# Minibinder interface with ribosome-binding factor A

The target is ribosome-binding factor A from Chlorobiales.

Target sequence: MSIRTDKVSSLLQRELSAIFEKELPRSGPLVTVTEVRMTADLGIARVYVSVIGSEAQRAEVMEYLDAENKMIRKTLSAKIRHQFRRIPELEFYEDRLFEQANRIEQLLKSVKPARDEEQH

Starting binder: MEPALAEAARRWRSYLRQFTEALRRVEARGDSYYDHAAELVYLWSETLRWIRRIEELLREAARRQQ

The two are predicted to dock like this:
């Protein structure tokens, strides 16, 4: 089960990355697929993307992915339908690196309690 | 701090700094992000990998404190 879902996730990551590379303008933000997580029944592919660009550009990309979800899935289906009984539904999530970095910094502070020189 | 957590934090901070500096250089030159995609994606991916490692170590530590 986990080996099969890992292989499906890797395939979808490669194919979705190729679709985005062809369809998104080179003058815009850099969009990459960082991870695809499949549900156990292979019905849903949770697609995590990074968008390197301005905040407005990131918002526009995520709106585009939501608006074009059906078309992206159709393009994906054409590339891989012979390998799947049913093409998964796609859900797009933004991986926000700097928000993740800030969260990790806060977590690290909670593990290492602050030591003020006043704490004797 | 645990040695494994300290190492993961060191690597995470190193890759994040490298990513930030690379991003600033691209933007300062007015280059397309795609002209530097291999470097930017690599540094972004390594930064995320070490964030995930930190999360795993923190989760393991939390279970052991139960």
């Amino acid at each position: 089960m986990s080996i099969r879902t890992d292989k499906v996730s890797s395939l979808l990551q490669r194919e979705l990355s190729a679709i985005f590379e062809k369809e998104l303008p080179r003058s815009g933000p850099l969009v990459t697929v960082t991870e695809v997580r499949m549900t156990a029944d292979l019905g849903i592919a949770r697609v995590y993307v990074s968008v390197i660009g301005s905040e407005a550009q990131r918002a526009e990309v995520m709106e585009y992915l939501d608006a074009e979800n059906k078309m992206i899935r159709k393009t994906l289906s054409a590339k891989i339908r012979h390998q799947f009984r049913r093409i998964p539904e796609l859900e797009f999530y933004e991986d926000r690196l700097f928000e993740q970095a800030n969260r990790i910094e806060q977590l690290l502070k909670s593990v290492k309690p602050a030591r003020d020189e006043e704490q004797h | 701090m645990e040695p494994a957590l300290a190492e993961a934090a060191r690597r995470w901070r190193s890759y994040l700094r490298q990513f930030t500096e690379a991003l600033r250089r691209v933007e300062a030159r007015g280059d397309s992000y795609y002209d530097h995609a291999a470097e930017l994606v690599y540094l972004w991916s390594e930064t995320l990998r070490w964030i995930r490692r930190i999360e795993e170590l923190l989760r393991e530590a939390a279970r052991r404190q139960q």

All structures and effects here come from a prediction model, with no binding measured.

## Around target P29, L30 and I52

The first variant is L23I+Y33F+Y34D. In the starting binder, L23 grazes target I52, Y33 rests on target P29, I52 and G53, and Y34 lies against target R26, P29 and L30 while hydrogen bonding to the backbone of P29 and V31. Predicted binding is greatly reduced, with no reliable pose, so the start remains the incumbent. Aspartate probably cannot replace tyrosine's ring and reach, though the other substitutions may contribute.

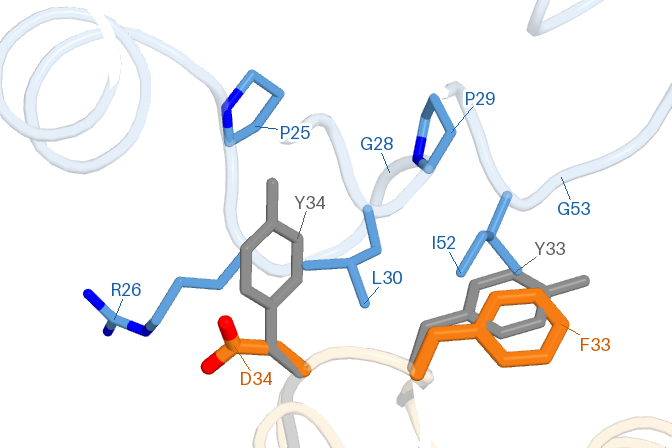
Y34D and Y33F overlaid on the incumbent's pose near target R26, P29 and I52, with old side chains gray, new ones orange and target residues blue. The close-ups each come from a single predicted structure, whose polar contacts are dashed; the text goes by what most predictions agree on, which may be fewer bonds.

F19E+Y33W enlarges binder Y33 and puts a charge in place of F19, which touches target I52, L97 and F98. Predicted binding is essentially unchanged, and the incumbent stays. E19 only brushes the target, while W33 keeps target I52 and G53. New contacts may compensate: binder L23 meets target F98, binder L48 meets target L97, and binder W44 hydrogen bonds to target S50.

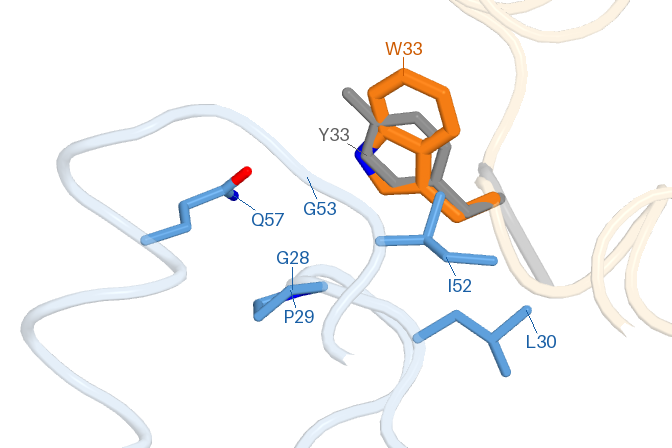
Y33W beside target P29, I52 and G53.

Y33Q+L40W+W44L changes binder Y33 along with L40, which sits on target L30, and W44, which covers target S50, D95 and L97. The modelled interaction gets weaker. The binder's placement is uncertain, so contacts cannot show which substitution is responsible.

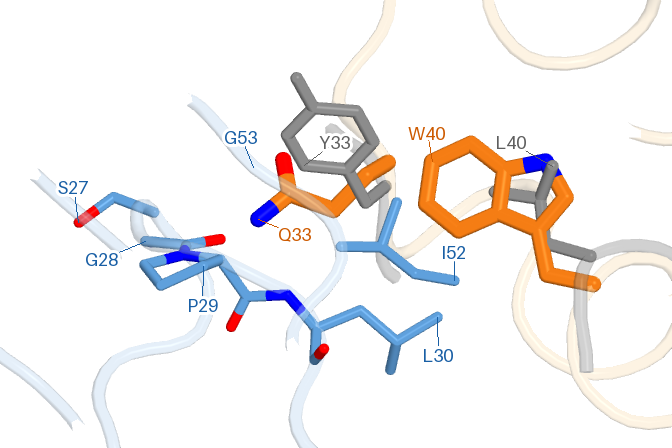
Y33Q and L40W overlaid on the incumbent's pose near target P29, L30 and I52.

L40W+R52I, both in the binder's second helix, enlarges the leucine on target L30 and replaces the arginine that forms a salt bridge with target E35. Predicted affinity decreases. W40 reaches target L30 and I52, but the new isoleucine finds no lasting partner, and binder I51 loses target Q100. The extra nonpolar contact may not repay the lost charge pair.

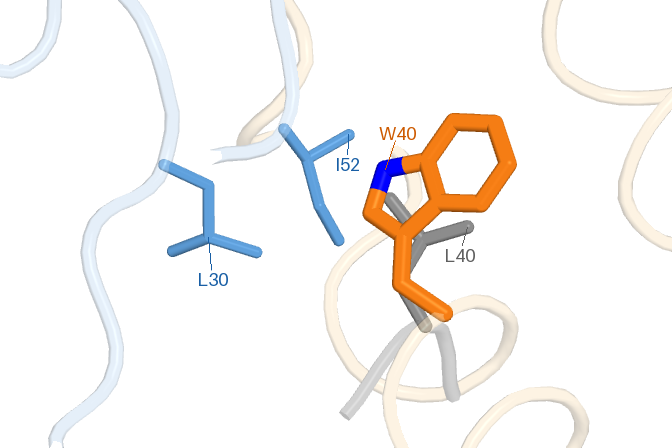
L40W beside target L30 and I52.

## Target L30 and the helix carrying I104 and L108

In L5D+A37T, the original leucine in the binder's first helix touches target L108, and the alanine touches target L30. The pair is predicted to be harmful. T37 keeps its partner, but D5 disengages and binder W12 also loses target L108, although binder L58 picks it up. A carboxylate likely suits this nonpolar patch poorly.

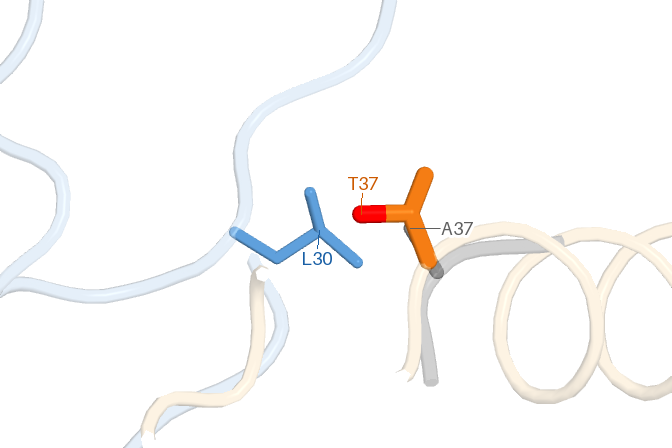
A37T beside target L30.

A9Y+Y34D+I51L alters binder Y34 together with A9, which skims target L108, and I51, which lies on target Q100 and I104. This variant is predicted to bind far worse and has no dependable pose. Losing the tyrosine's hydrogen bonds to the target backbone is one plausible cause.

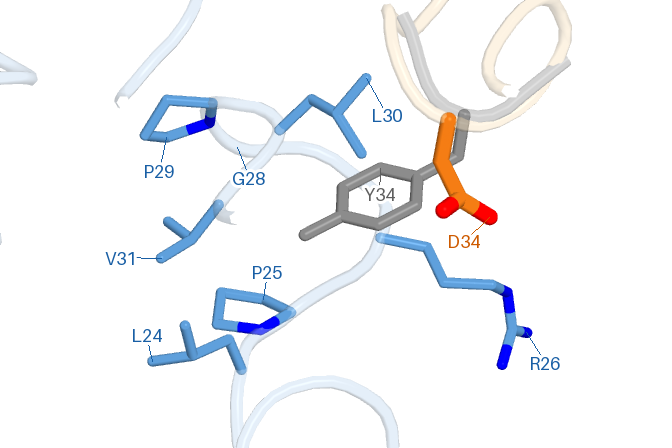
Y34D overlaid on the incumbent's pose near target R26, P29, L30 and V31.

L40A+E55D shortens two binder side chains: L40, on target L30, and E55, which touches target I104 and pairs with target R103. Predicted binding is reduced. No clear pose emerges, but the shorter residues may fall short of their partners.

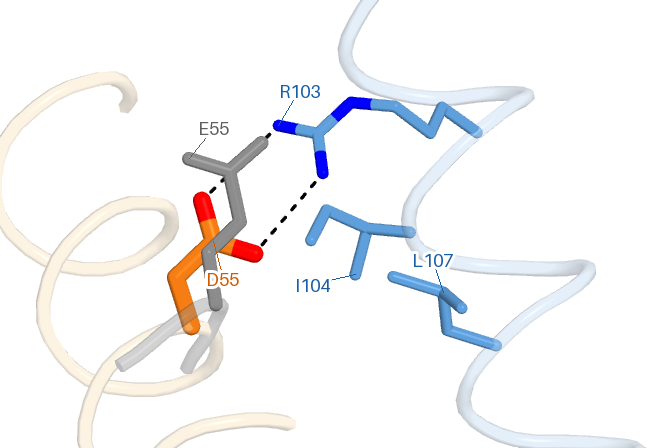
E55D with target R103, I104 and L107.

Y34E+L48H+I54M replaces binder Y34 as well as L48, which lightly touches target D95 and Q100, and I54, which rests on target I104 and L108. The modelled interaction gets much weaker, leaving the pose unresolved. Glutamate may be no better a stand-in for tyrosine than aspartate, though its effect is not isolated.

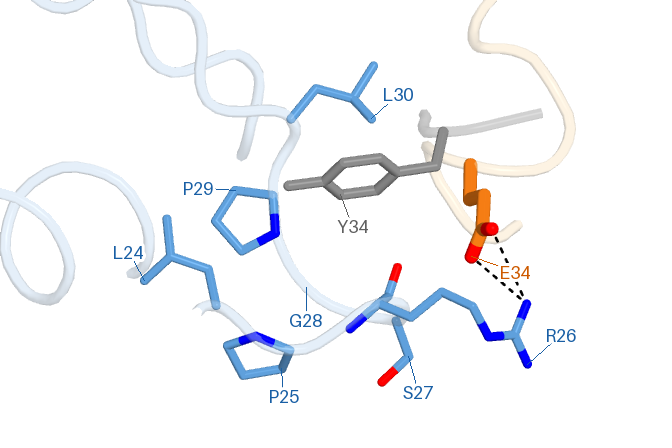
Y34E with target R26, P29 and L30.

Y33W+A37L+E55F adds bulk at three binder sites: Y33 by target P29 and I52, A37 on target L30, and E55 by target R103 and I104. Predicted affinity decreases sharply, and the binder cannot be placed reliably. Since W33 is tolerated alongside F19E, crowding at position 37 or the lost charge at 55 seems a likelier cause.

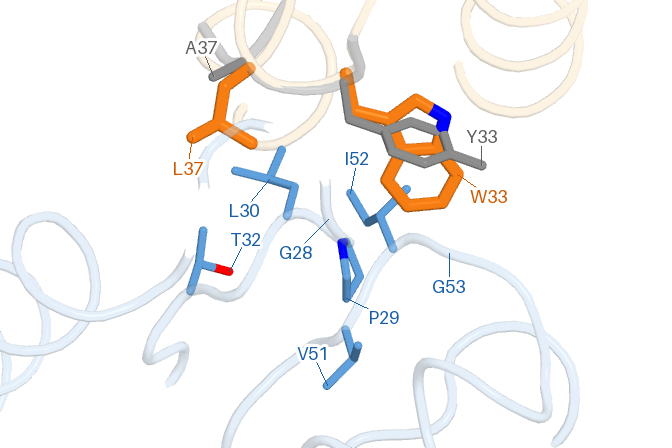
Y33W and A37L overlaid on the incumbent's pose near target P29, L30, T32 and I52.

## Around target D95 and the adjoining helix

L48R+A61R puts arginines in place of binder L48, at the edge of target D95 and Q100, and binder A61, which has no lasting contact. The variant is predicted to bind better and becomes the incumbent, carrying both substitutions forward. R48 forms salt bridges with target E35 and D95, despite the like charge of target R37 nearby. R61 lies on target V111 and hydrogen bonds to the backbone of target K112, and binder L5 also reaches V111. Matching the acidic patch plausibly helps, but either arginine could account for the gain.

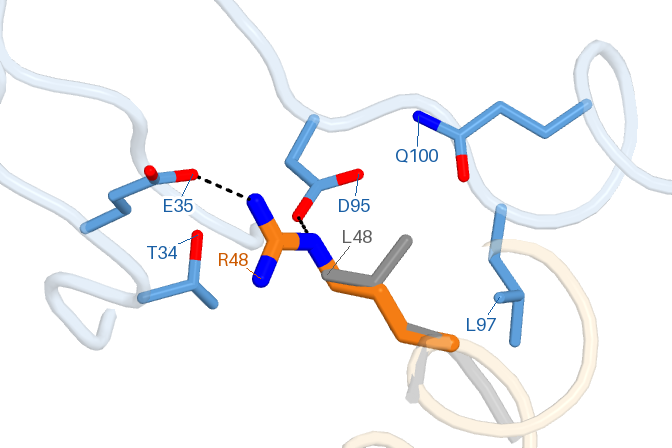
L48R among target T34, E35, D95, L97 and Q100.

W12F+W44M shrinks two binder tryptophans: W12, against target A101, I104, E105 and L108, and W44, now against target S50, I52, D95 and L97. Predicted binding is greatly reduced. Without a trustworthy pose, the contacts offer no explanation.

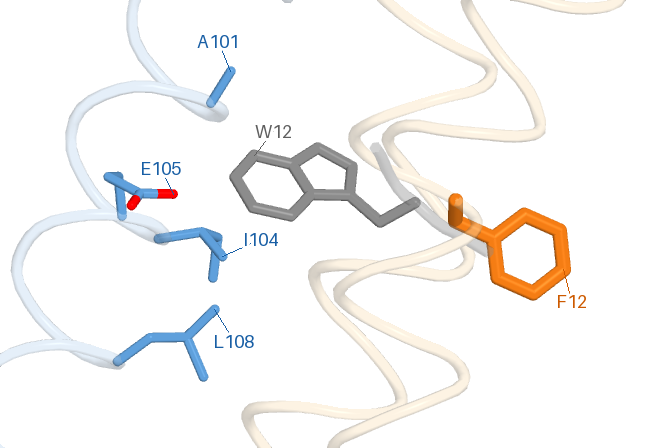
W12F overlaid on the incumbent's pose near target A101, I104, E105 and L108.

W12F+A38V+W44M replaces the same tryptophans and also binder A38, which makes no stable target contact. The combination is predicted to be very harmful. The pose is again undefined, and the cause remains unclear.

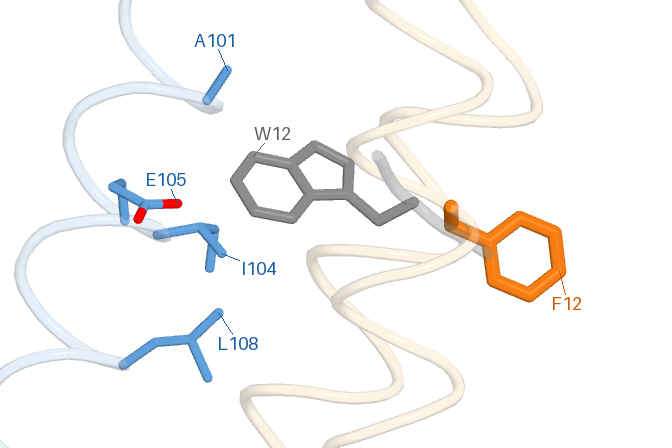
W12F from this variant, superimposed on the incumbent's pose by target A101, I104, E105 and L108.

## The target's R26 loop, strands and helix face

L23W+Y34L+E55D changes binder L23, just within reach of target I52, Y34, on the target loop, and E55, on target I104. Predicted affinity decreases. W23 engages target I52 and F98, D55 pairs with target R103, and binder V41 and R48 gain target T32 and T34, respectively. However, L34 keeps only target R26 and makes neither backbone hydrogen bond, a loss that appears to outweigh those additions.

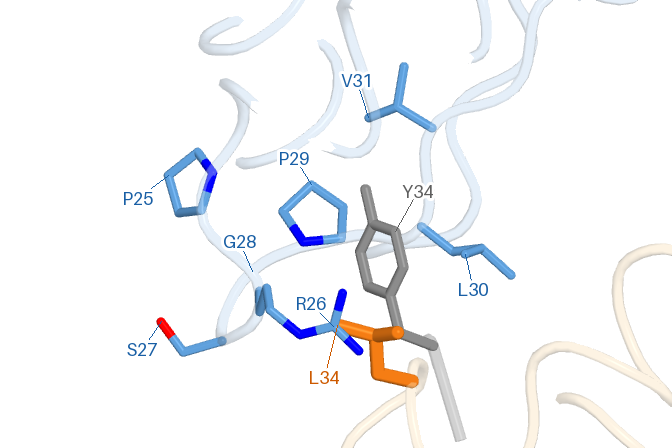
Y34L beside target R26, P29, L30 and V31.

Y34F+L40E+R61S removes the hydroxyl of binder Y34, puts a charge where L40 meets target L30, and shortens R61, which contacts target V111 and K112. The modelled interaction gets far weaker, with no settled pose. Lost hydrogen bonds and an acid facing a leucine could both contribute.

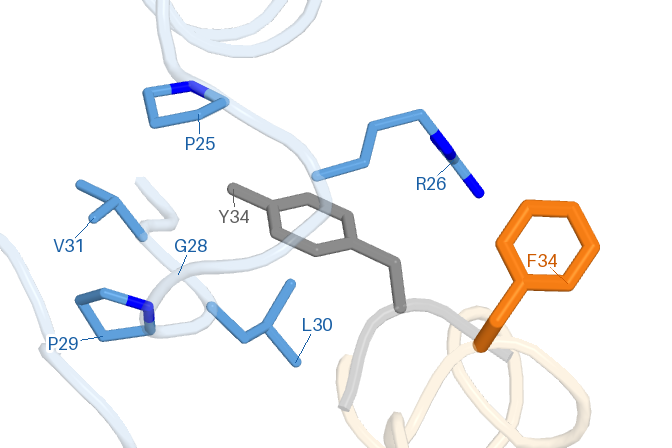
Y34F overlaid on the incumbent's pose near target R26, P29, L30 and V31.

E2D+W12F+W44M changes binder E2, a loop residue without a steady partner, plus W12 on the target helix and W44 by target S50, I52, D95 and L97. Predicted binding is improved, and all three substitutions enter the new incumbent. D2 likewise has no steady partner, F12 keeps target A101, I104 and E105, and M44 keeps target S50, I52 and L97. Binder L16 gains target A101, binder R48 gains target T34 and is no longer close to target R37, and binder L5 loses target V111.

The smaller side chains may let the helices settle differently. Yet the same pair fares very poorly without E2D, and contacts do not explain that difference, so this gain deserves caution.

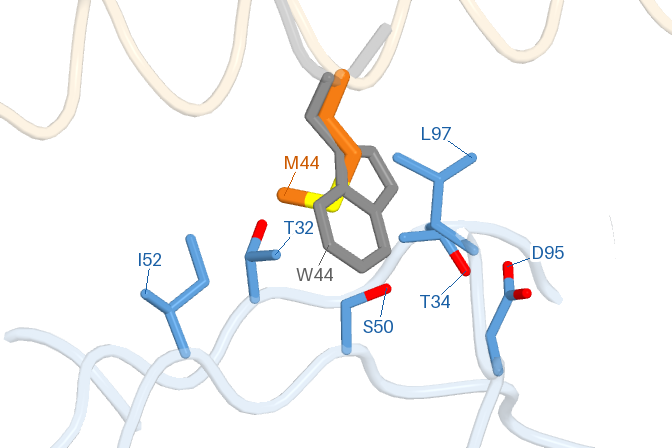
W44M among target S50, I52, D95 and L97.

M44W+E55R+R61A replaces binder M44, on target S50, I52 and L97, along with E55, on target I104, and R61, on target V111. The set is predicted to be harmless but no real help, so the incumbent stays. W44 adds target T34 and D95, R55 hydrogen bonds to target Q100, A61 disengages, and binder R48 loses target T34. Gains and losses may roughly cancel.

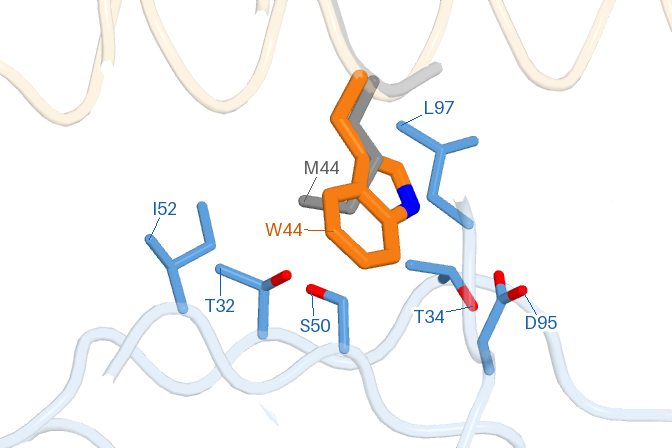
M44W among target T34, S50, I52, D95 and L97.

L5M+Y34L+I54Y alters binder L5, on target L108, Y34, on the target loop, and I54, on target I104 and L108. It is predicted to bind much worse and yields no convincing pose. Leucine cannot supply tyrosine's hydrogen bonds, and a ring at 54 might also crowd the target helix.

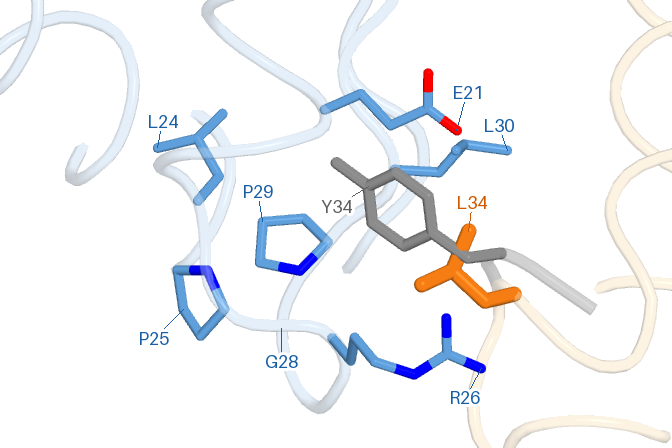
Y34L with target R26, P29 and L30.

L5I+Y33M+Y34F changes the binder leucine on target L108 and both tyrosines over target P29 and L30. Predicted affinity decreases. I5 only grazes target L108, M33 keeps just target L30, and F34 preserves the ring contacts without the hydrogen bonds. Binder S32 also loses its bond to the target R26 backbone, and binder L16 loses target A101. This suggests that the Y34 hydroxyl matters, though the other losses may count too.

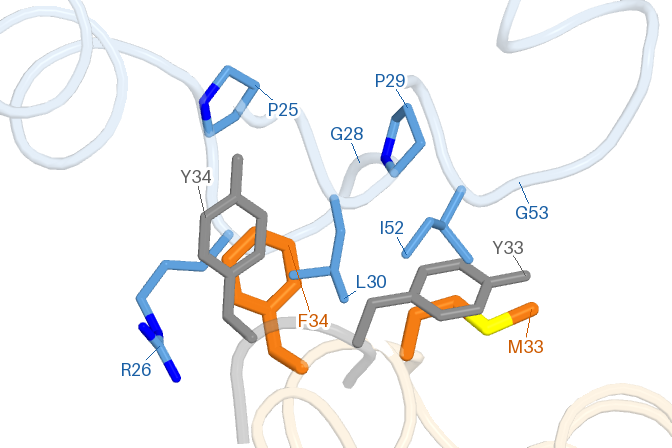
Y34F and Y33M beside target R26, P29, L30 and I52.

## The whole interface

The best design carries E2D+W12F+W44M+L48R+A61R. It is predicted to bind far better than the start, with a confidently modelled interface.

Final binder: MDPALAEAARRFRSYLRQFTEALRRVEARGDSYYDHAAELVYLMSETRRWIRRIEELLRERARRQQ

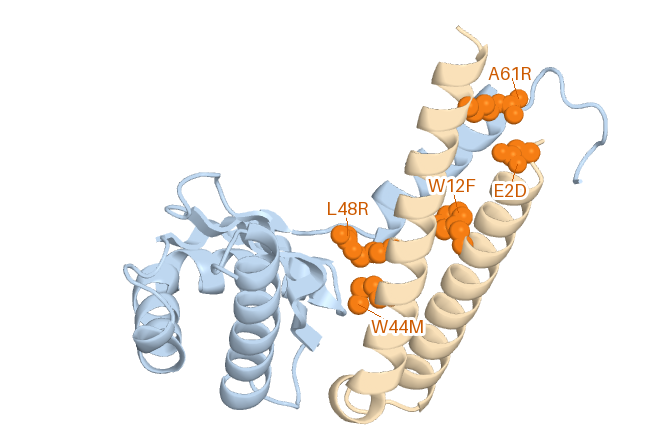
The final complex, with the target pale blue, the binder pale orange and side chains that differ from the start as orange spheres.

The predictions favor tyrosine at binder position 34, with its ring on target R26, P29 and L30 and hydrogen bonds to the target backbone. Every variant replacing it loses predicted affinity, although none changes it alone. Nearby, they favor an aromatic residue at 33, a small one at 37 and leucine at 40.

Along the target surface from L97 to V111, the favored binder side chains are nonpolar: L5, F12, L16, F19, I51, I54 and L58, with methionine or tryptophan at 44. The choices at 12 and 44 depend on the surrounding sequence. Arginines at binder positions 48 and 52 complement target D95 and E35, while binder R61 appears less essential.

The predictions argue against acids at binder positions 5, 34 and 40, and against giving up backbone hydrogen bonds or the salt bridge to target E35 in exchange for more bulk.